Researcher: The target is a CMP/dCMP-type deaminase domain-containing protein from Verrucomicrobiota. Its sequence is: MDEELSRIESSCLKEKRGGPFGAFVFDKNGNIIASAQNAVIAKNDPTAHAEIEAIRAACAKLGTYDLSGYSIYASGYPCPMCMSAILWSRIDTLFYSATYADAEKIGFRDDFIRVVLGGNENPIPPELLKIERIQSDRLEEIYESYAKTGEIY

The starting minibinder is: SLAEERERRLRALERELLAELERRGGEPDDEETEALKVRAKVRLAVAVLEDMFELGGPSEEELVAEHNARMGRVRSVFEARQRALRAAQ

Backbone model:
């Protein structure tokens, strides 16, 4: 029974069709300190976005709440919750690949949160967080494959 | 095989990173050149994420460990080449 549940959870985590959402926290030398994927369904936790999970894991591994000098990569542009977490952690650079438009194509629903919170009024000053896009054709293909077959949540 | 194709792709990104690290022969670089070095490092990390989403590939833990080992090897190669250049001047 527990092995079957573990296999089911492994299959759900292997379900790249459950969402192409991942994040890394890494140091200035390019070493990955922590990696995570979306765990909302696996943990029954609506805040368990990949970025949140990666920040938590990095802080636990390093024994600190301050990630100054570290960077985060997110497969898609962070939602307002995750953006706030990145700022709270003192991470100084965010890299991302998929845009909001890419995420909207696959039906992920943070757009109502962005509307409610007044989303676009305040660009983040670069001295607080540098934000830079890294284009990835492979991730674009993965997002489009997910849109055809994936589960929306 | 898929493993061989993956290794070729990662070695190509690794060569690109080494090239960016060596662009000015170890001399101080301008800000634009330093930004290219950062982007090359990030592209290697992005490849890890891309591979995590591919079925039939290595586990997340294996991919991360392999990536960090690769970053260490790249740094060692770069440092050795810089030492050789300084000794040859």

What is the site like?

Modeller: Target strands present F24, F26, Y73, F95 and I134, flanked by a loop spanning K28 to I32 and a helix bearing R138. The binder engages mainly through its second and third helices. All structures and binding effects here are computer predictions, not laboratory measurements.

Researcher: What does the binder edit E60D do?

Modeller: The candidate ranks about level with the start, which remains the incumbent. On the third helix, E60 hydrogen-bonds to target S35, whereas the shorter aspartate only grazes R17 and Q37. That bond appears dispensable.

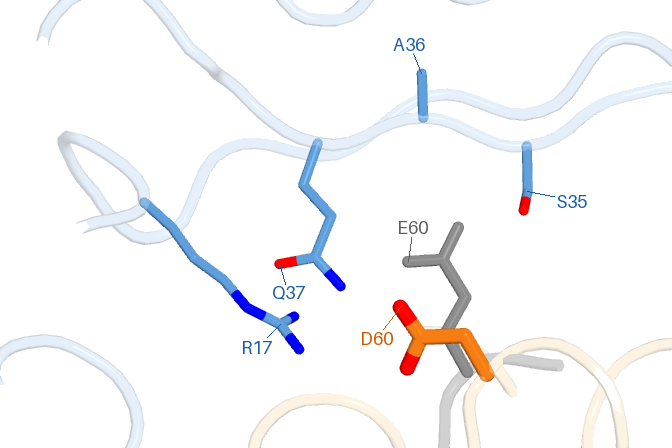
E60D near target R17, S35 and Q37, with the old side chain gray, the new one orange and target residues blue. In every panel, a dashed line is a polar contact in that particular model; a bond that most other predictions lack is treated as absent in the text.

Researcher: And V46Y, on the second helix?

Modeller: Predicted affinity decreases sharply, so valine stays. V46 rests against target Y73. Tyrosine keeps that contact and adds hydrogen bonds to S136 and the L139 backbone. Extra contacts need not help, and the ring may be too bulky here.

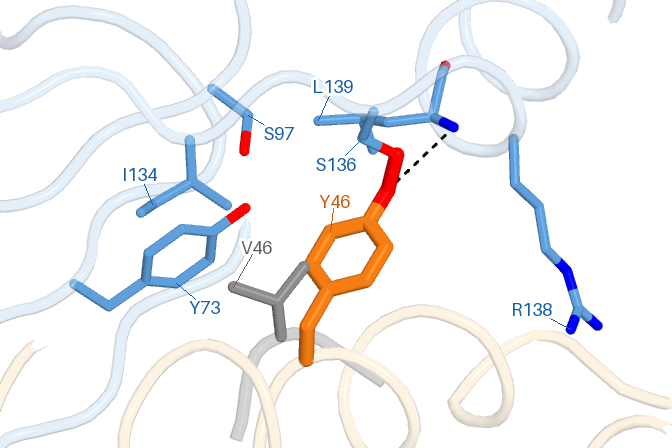
V46Y with target Y73, S136 and L139.

Researcher: What about V48Y, on the same helix?

Modeller: It ranks far worse and is dropped. Valine sits against hydrophobic target residues F24 and I32, but tyrosine finds no stable contact. Binder E50 also loses its salt bridge to target R138, suggesting that the larger side chain disturbs the helix's seating.

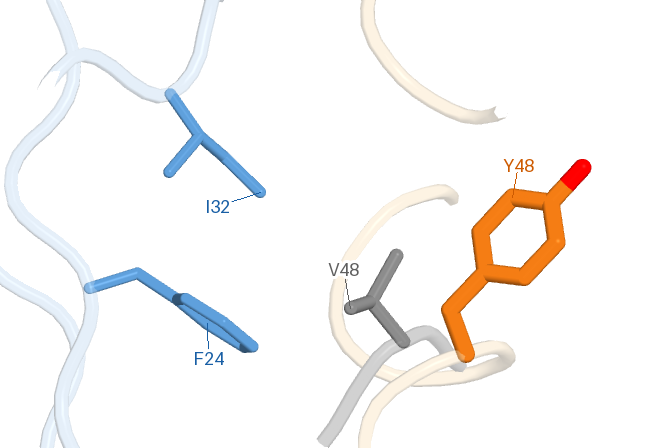
V48Y beside target F24 and I32.

Researcher: How does K37R fare?

Modeller: It ranks better and becomes the incumbent. Both side chains are positive, and in this comparison neither holds a steady target contact from its place on the second helix, so the contacts leave the gain unexplained.

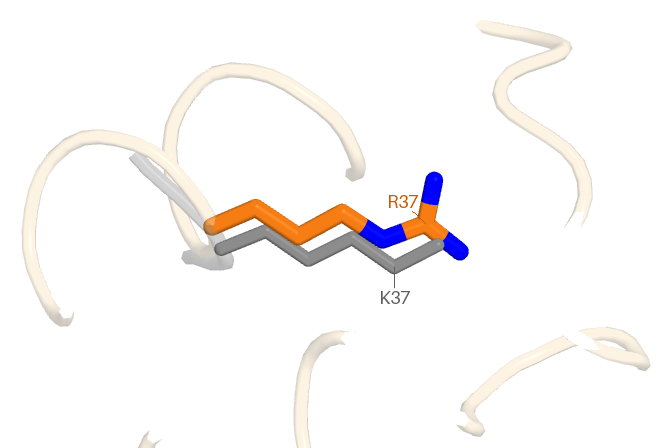
K37R, with no target residue near enough to draw.

Researcher: What happens with E34Q, R39E and K41G together?

Modeller: The modelled interface improves, and all three second-helix edits carry forward. Q34 brushes target K28, where glutamate had no steady partner. Position 39 trades a salt bridge with target E132 for contact with F95, despite now facing a like charge. Glycine gives up lysine's hydrogen bond to the K28 backbone and just skims F26 and G30.

Binder V38, V42 and R43 gain contacts with target K28, Y73 and I134, respectively, while V48 leaves I32. The helix may settle closer, but no single edit can take the credit.

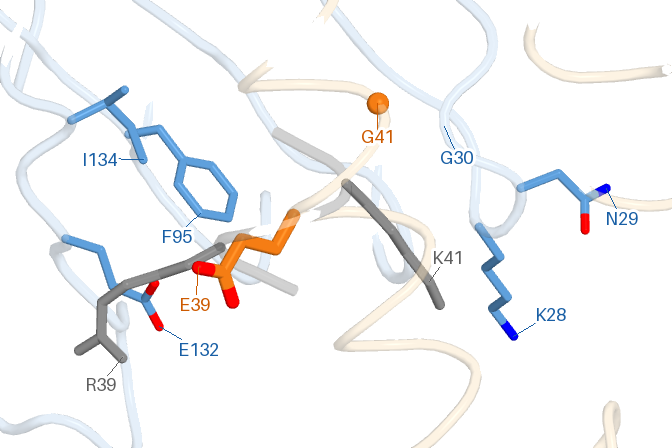
R39E and K41G with target K28, N29, G30, F95 and E132.

Researcher: And the combination G41T, D51E and R75K?

Modeller: The modelled interface deteriorates greatly, leaving the incumbent in place. T41 presses more fully against target F26 and G30. Lengthening D51, on the second helix, loses its salt bridge to R138. On the third, K75 hydrogen-bonds to N29, which arginine only grazed. Crowding or the lost bridge could be responsible, but the effects cannot be separated.

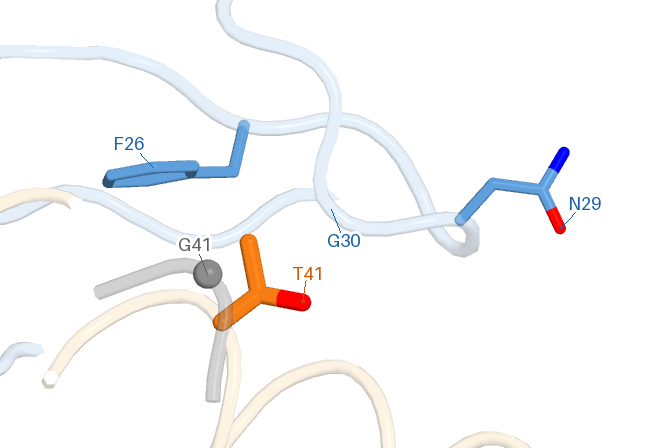
G41T near target F26, N29 and G30.

Researcher: What does H67Y do on the third helix?

Modeller: Predicted affinity is essentially unchanged, so histidine stays. Tyrosine preserves its hydrogen bond to the target G30 backbone and its contact with I32, and also reaches F26. Lost contacts elsewhere, including binder L49 with target Y73, may offset that.

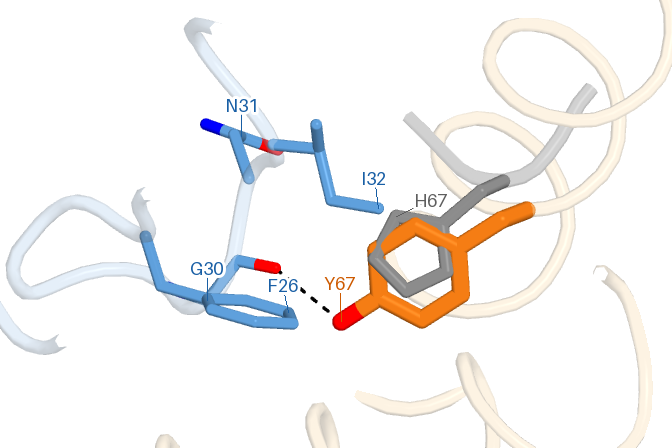
H67Y among target F26, G30, N31 and I32.

Researcher: How about E54M, in the loop after the second helix?

Modeller: The ranking holds steady, and the edit is not kept. Glutamate is only lightly in touch with target R138, while methionine lies against I142. Exchanging a marginal charged contact for a hydrophobic one brings no net benefit.

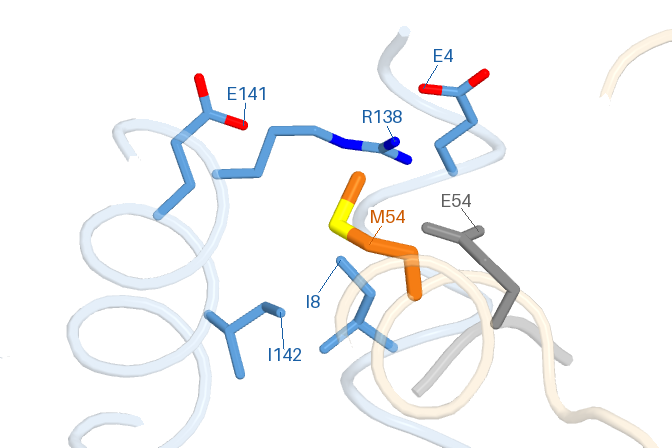
E54M near target R138, E141 and I142.

Researcher: What about G41M alone?

Modeller: This candidate ranks far worse, so glycine remains. Methionine makes fuller contact with target F26 and G30, but binder V38 loses K28. A side chain here may prop the helix away from the target loop.

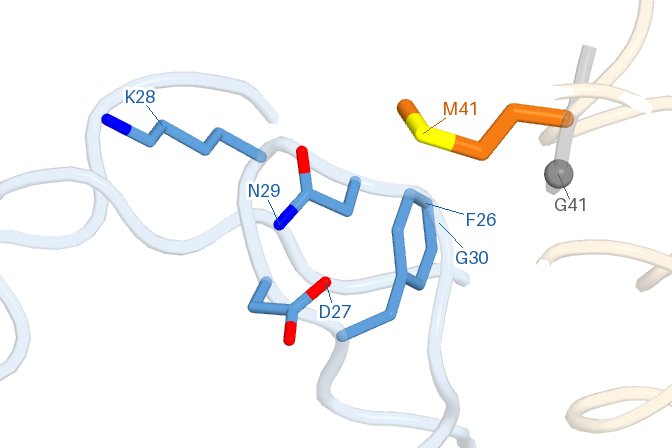
G41M beside target F26 and the D27 to G30 loop.

Researcher: And H67F?

Modeller: The modelled interface is about as good as before, and the incumbent stands. Phenylalanine cannot make histidine's hydrogen bond to target G30, but it retains I32 and adds F26. Aromatic packing apparently suffices.

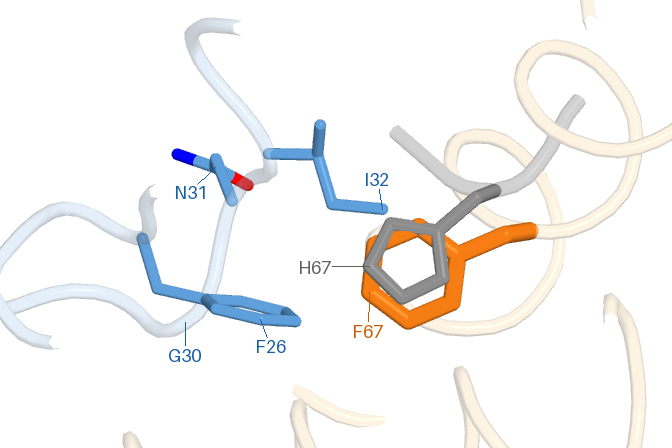
H67F with target F26, G30 and I32.

Researcher: What comes of G41R, L55I and N68F together?

Modeller: They rank far worse and are discarded. The prediction cannot place this binder reliably, so the new contacts are unknown. Previously, G41 skimmed target F26 and G30, loop residue L55 had no steady partner, and third-helix N68 met N31 and hydrogen-bonded to the I32 backbone. Phenylalanine's side chain cannot supply that bond, and arginine adds bulk, but the cause remains uncertain.

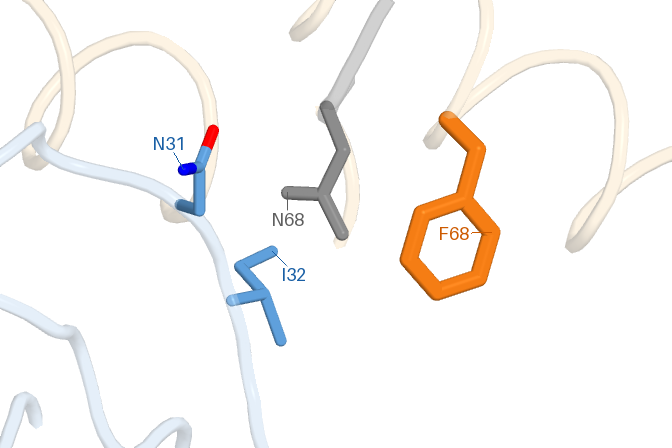
N68F laid onto the earlier design's pose, beside target N31 and I32.

Researcher: How does G41W compare?

Modeller: Predicted affinity decreases, and glycine is retained. Tryptophan leans on target G30 without glycine's light touch on F26, while binder A45 and L49 lose F24 and Y73, respectively. Crowding is again plausible, though the smaller methionine costs more, so size alone does not set the penalty.

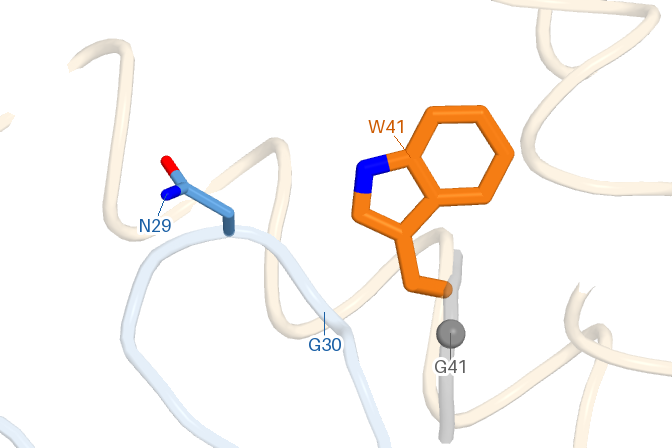
G41W next to target N29 and G30.

Researcher: What about V42F, on the second helix?

Modeller: The modelled interface deteriorates markedly, so it is not adopted. Phenylalanine meets the same target residues as valine: F26, Y73, F95 and I134. Neighbouring binder R43 loses I134, suggesting that valine already fills this hydrophobic hollow and a ring overfills it.

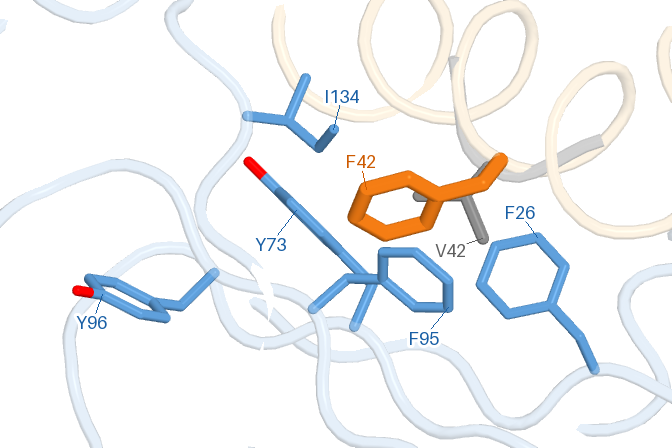
V42F amid target F26, Y73, F95 and I134.

Researcher: And H67R?

Modeller: It ranks worse, and histidine stays. Arginine keeps both the hydrogen bond to the target G30 backbone and the contact with I32, so the contacts offer no explanation. Since tyrosine and phenylalanine are tolerated, a ring may suit this spot better than a flexible, charged chain.

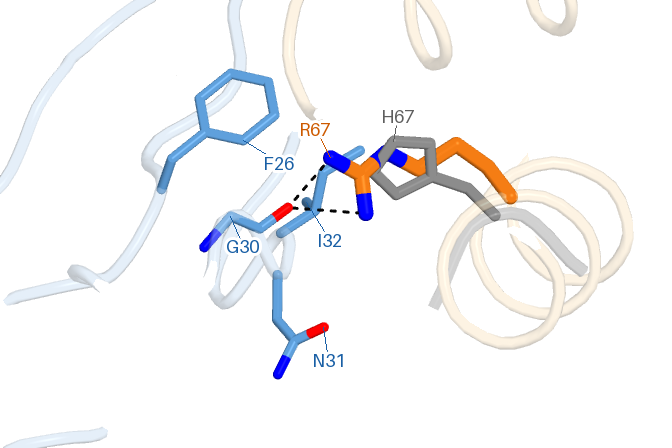
H67R near target F26, G30 and I32.

Researcher: What does R37E do?

Modeller: Predicted affinity increases, making this the incumbent. In the preceding design, R37 has come to rest against target N29, whereas glutamate lightly touches K28, N29 and G30. A negative charge might suit nearby K28, but that would not explain arginine beating lysine, so the reason stays open.

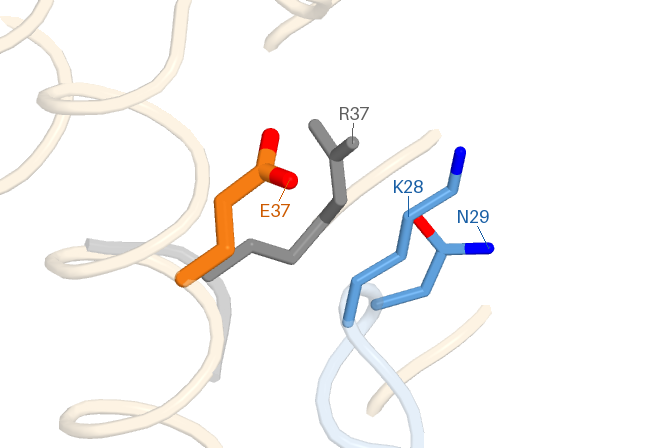
R37E beside target K28 and N29.

Researcher: And M52R, on the second helix?

Modeller: The ranking barely moves, so methionine stays. It nestles against target F21 and Q37, while arginine makes only glancing contacts with those residues and P20, G22 and F24. Snug packing here seems optional.

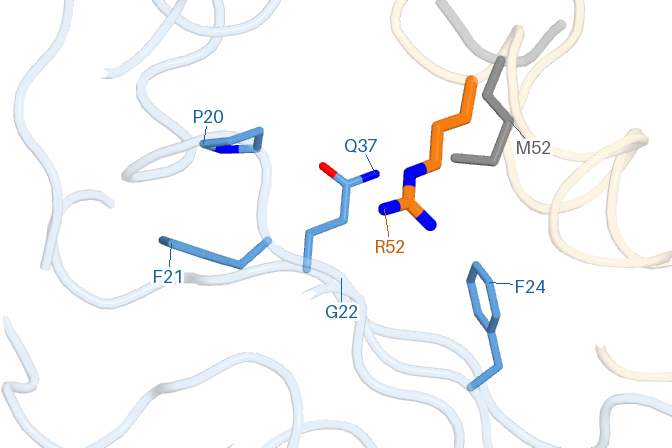
M52R with target P20, F21, F24 and Q37.

Researcher: Which design is best overall?

Modeller: The one carrying E34Q, K37E, R39E and K41G relative to the start. It ranks far better than the starting design, and its interface is confidently predicted.

Its sequence is: SLAEERERRLRALERELLAELERRGGEPDDEETQALEVEAGVRLAVAVLEDMFELGGPSEEELVAEHNARMGRVRSVFEARQRALRAAQ

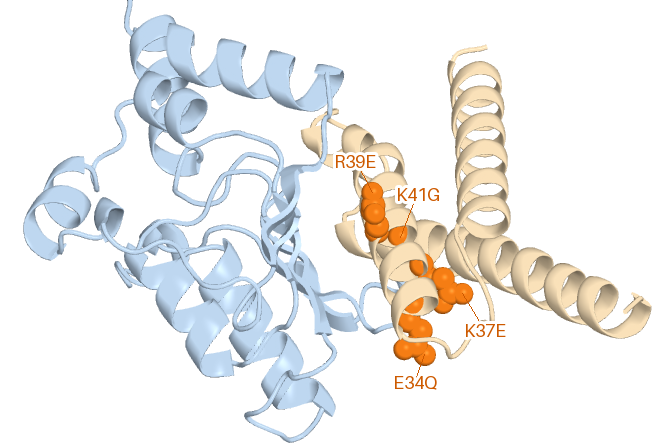
The final complex, with the target pale blue, the binder pale orange and side chains differing from the start as orange spheres.

Researcher: What does this target want from a binder?

Modeller: The predictions favor compact hydrophobic side chains against the target's strands: binder V42 amid F26, Y73, F95 and I134, and V46 against Y73. Binder V38, A45, L49 and F53 extend that surface, though none is varied here.

Along the target's K28 to I32 loop, they favor glycine at binder position 41, glutamate at 37, and histidine or another aromatic ring at 67. Binder N68 and R75 contribute hydrogen bonds there, though their individual worth is untested. Positions 52, 54 and 60 tolerate the alternatives tried.

They disfavor large aromatics at 42, 46 and 48, bulk at 41, and arginine at 67. Leaving room for a close fit appears to matter more than adding contacts.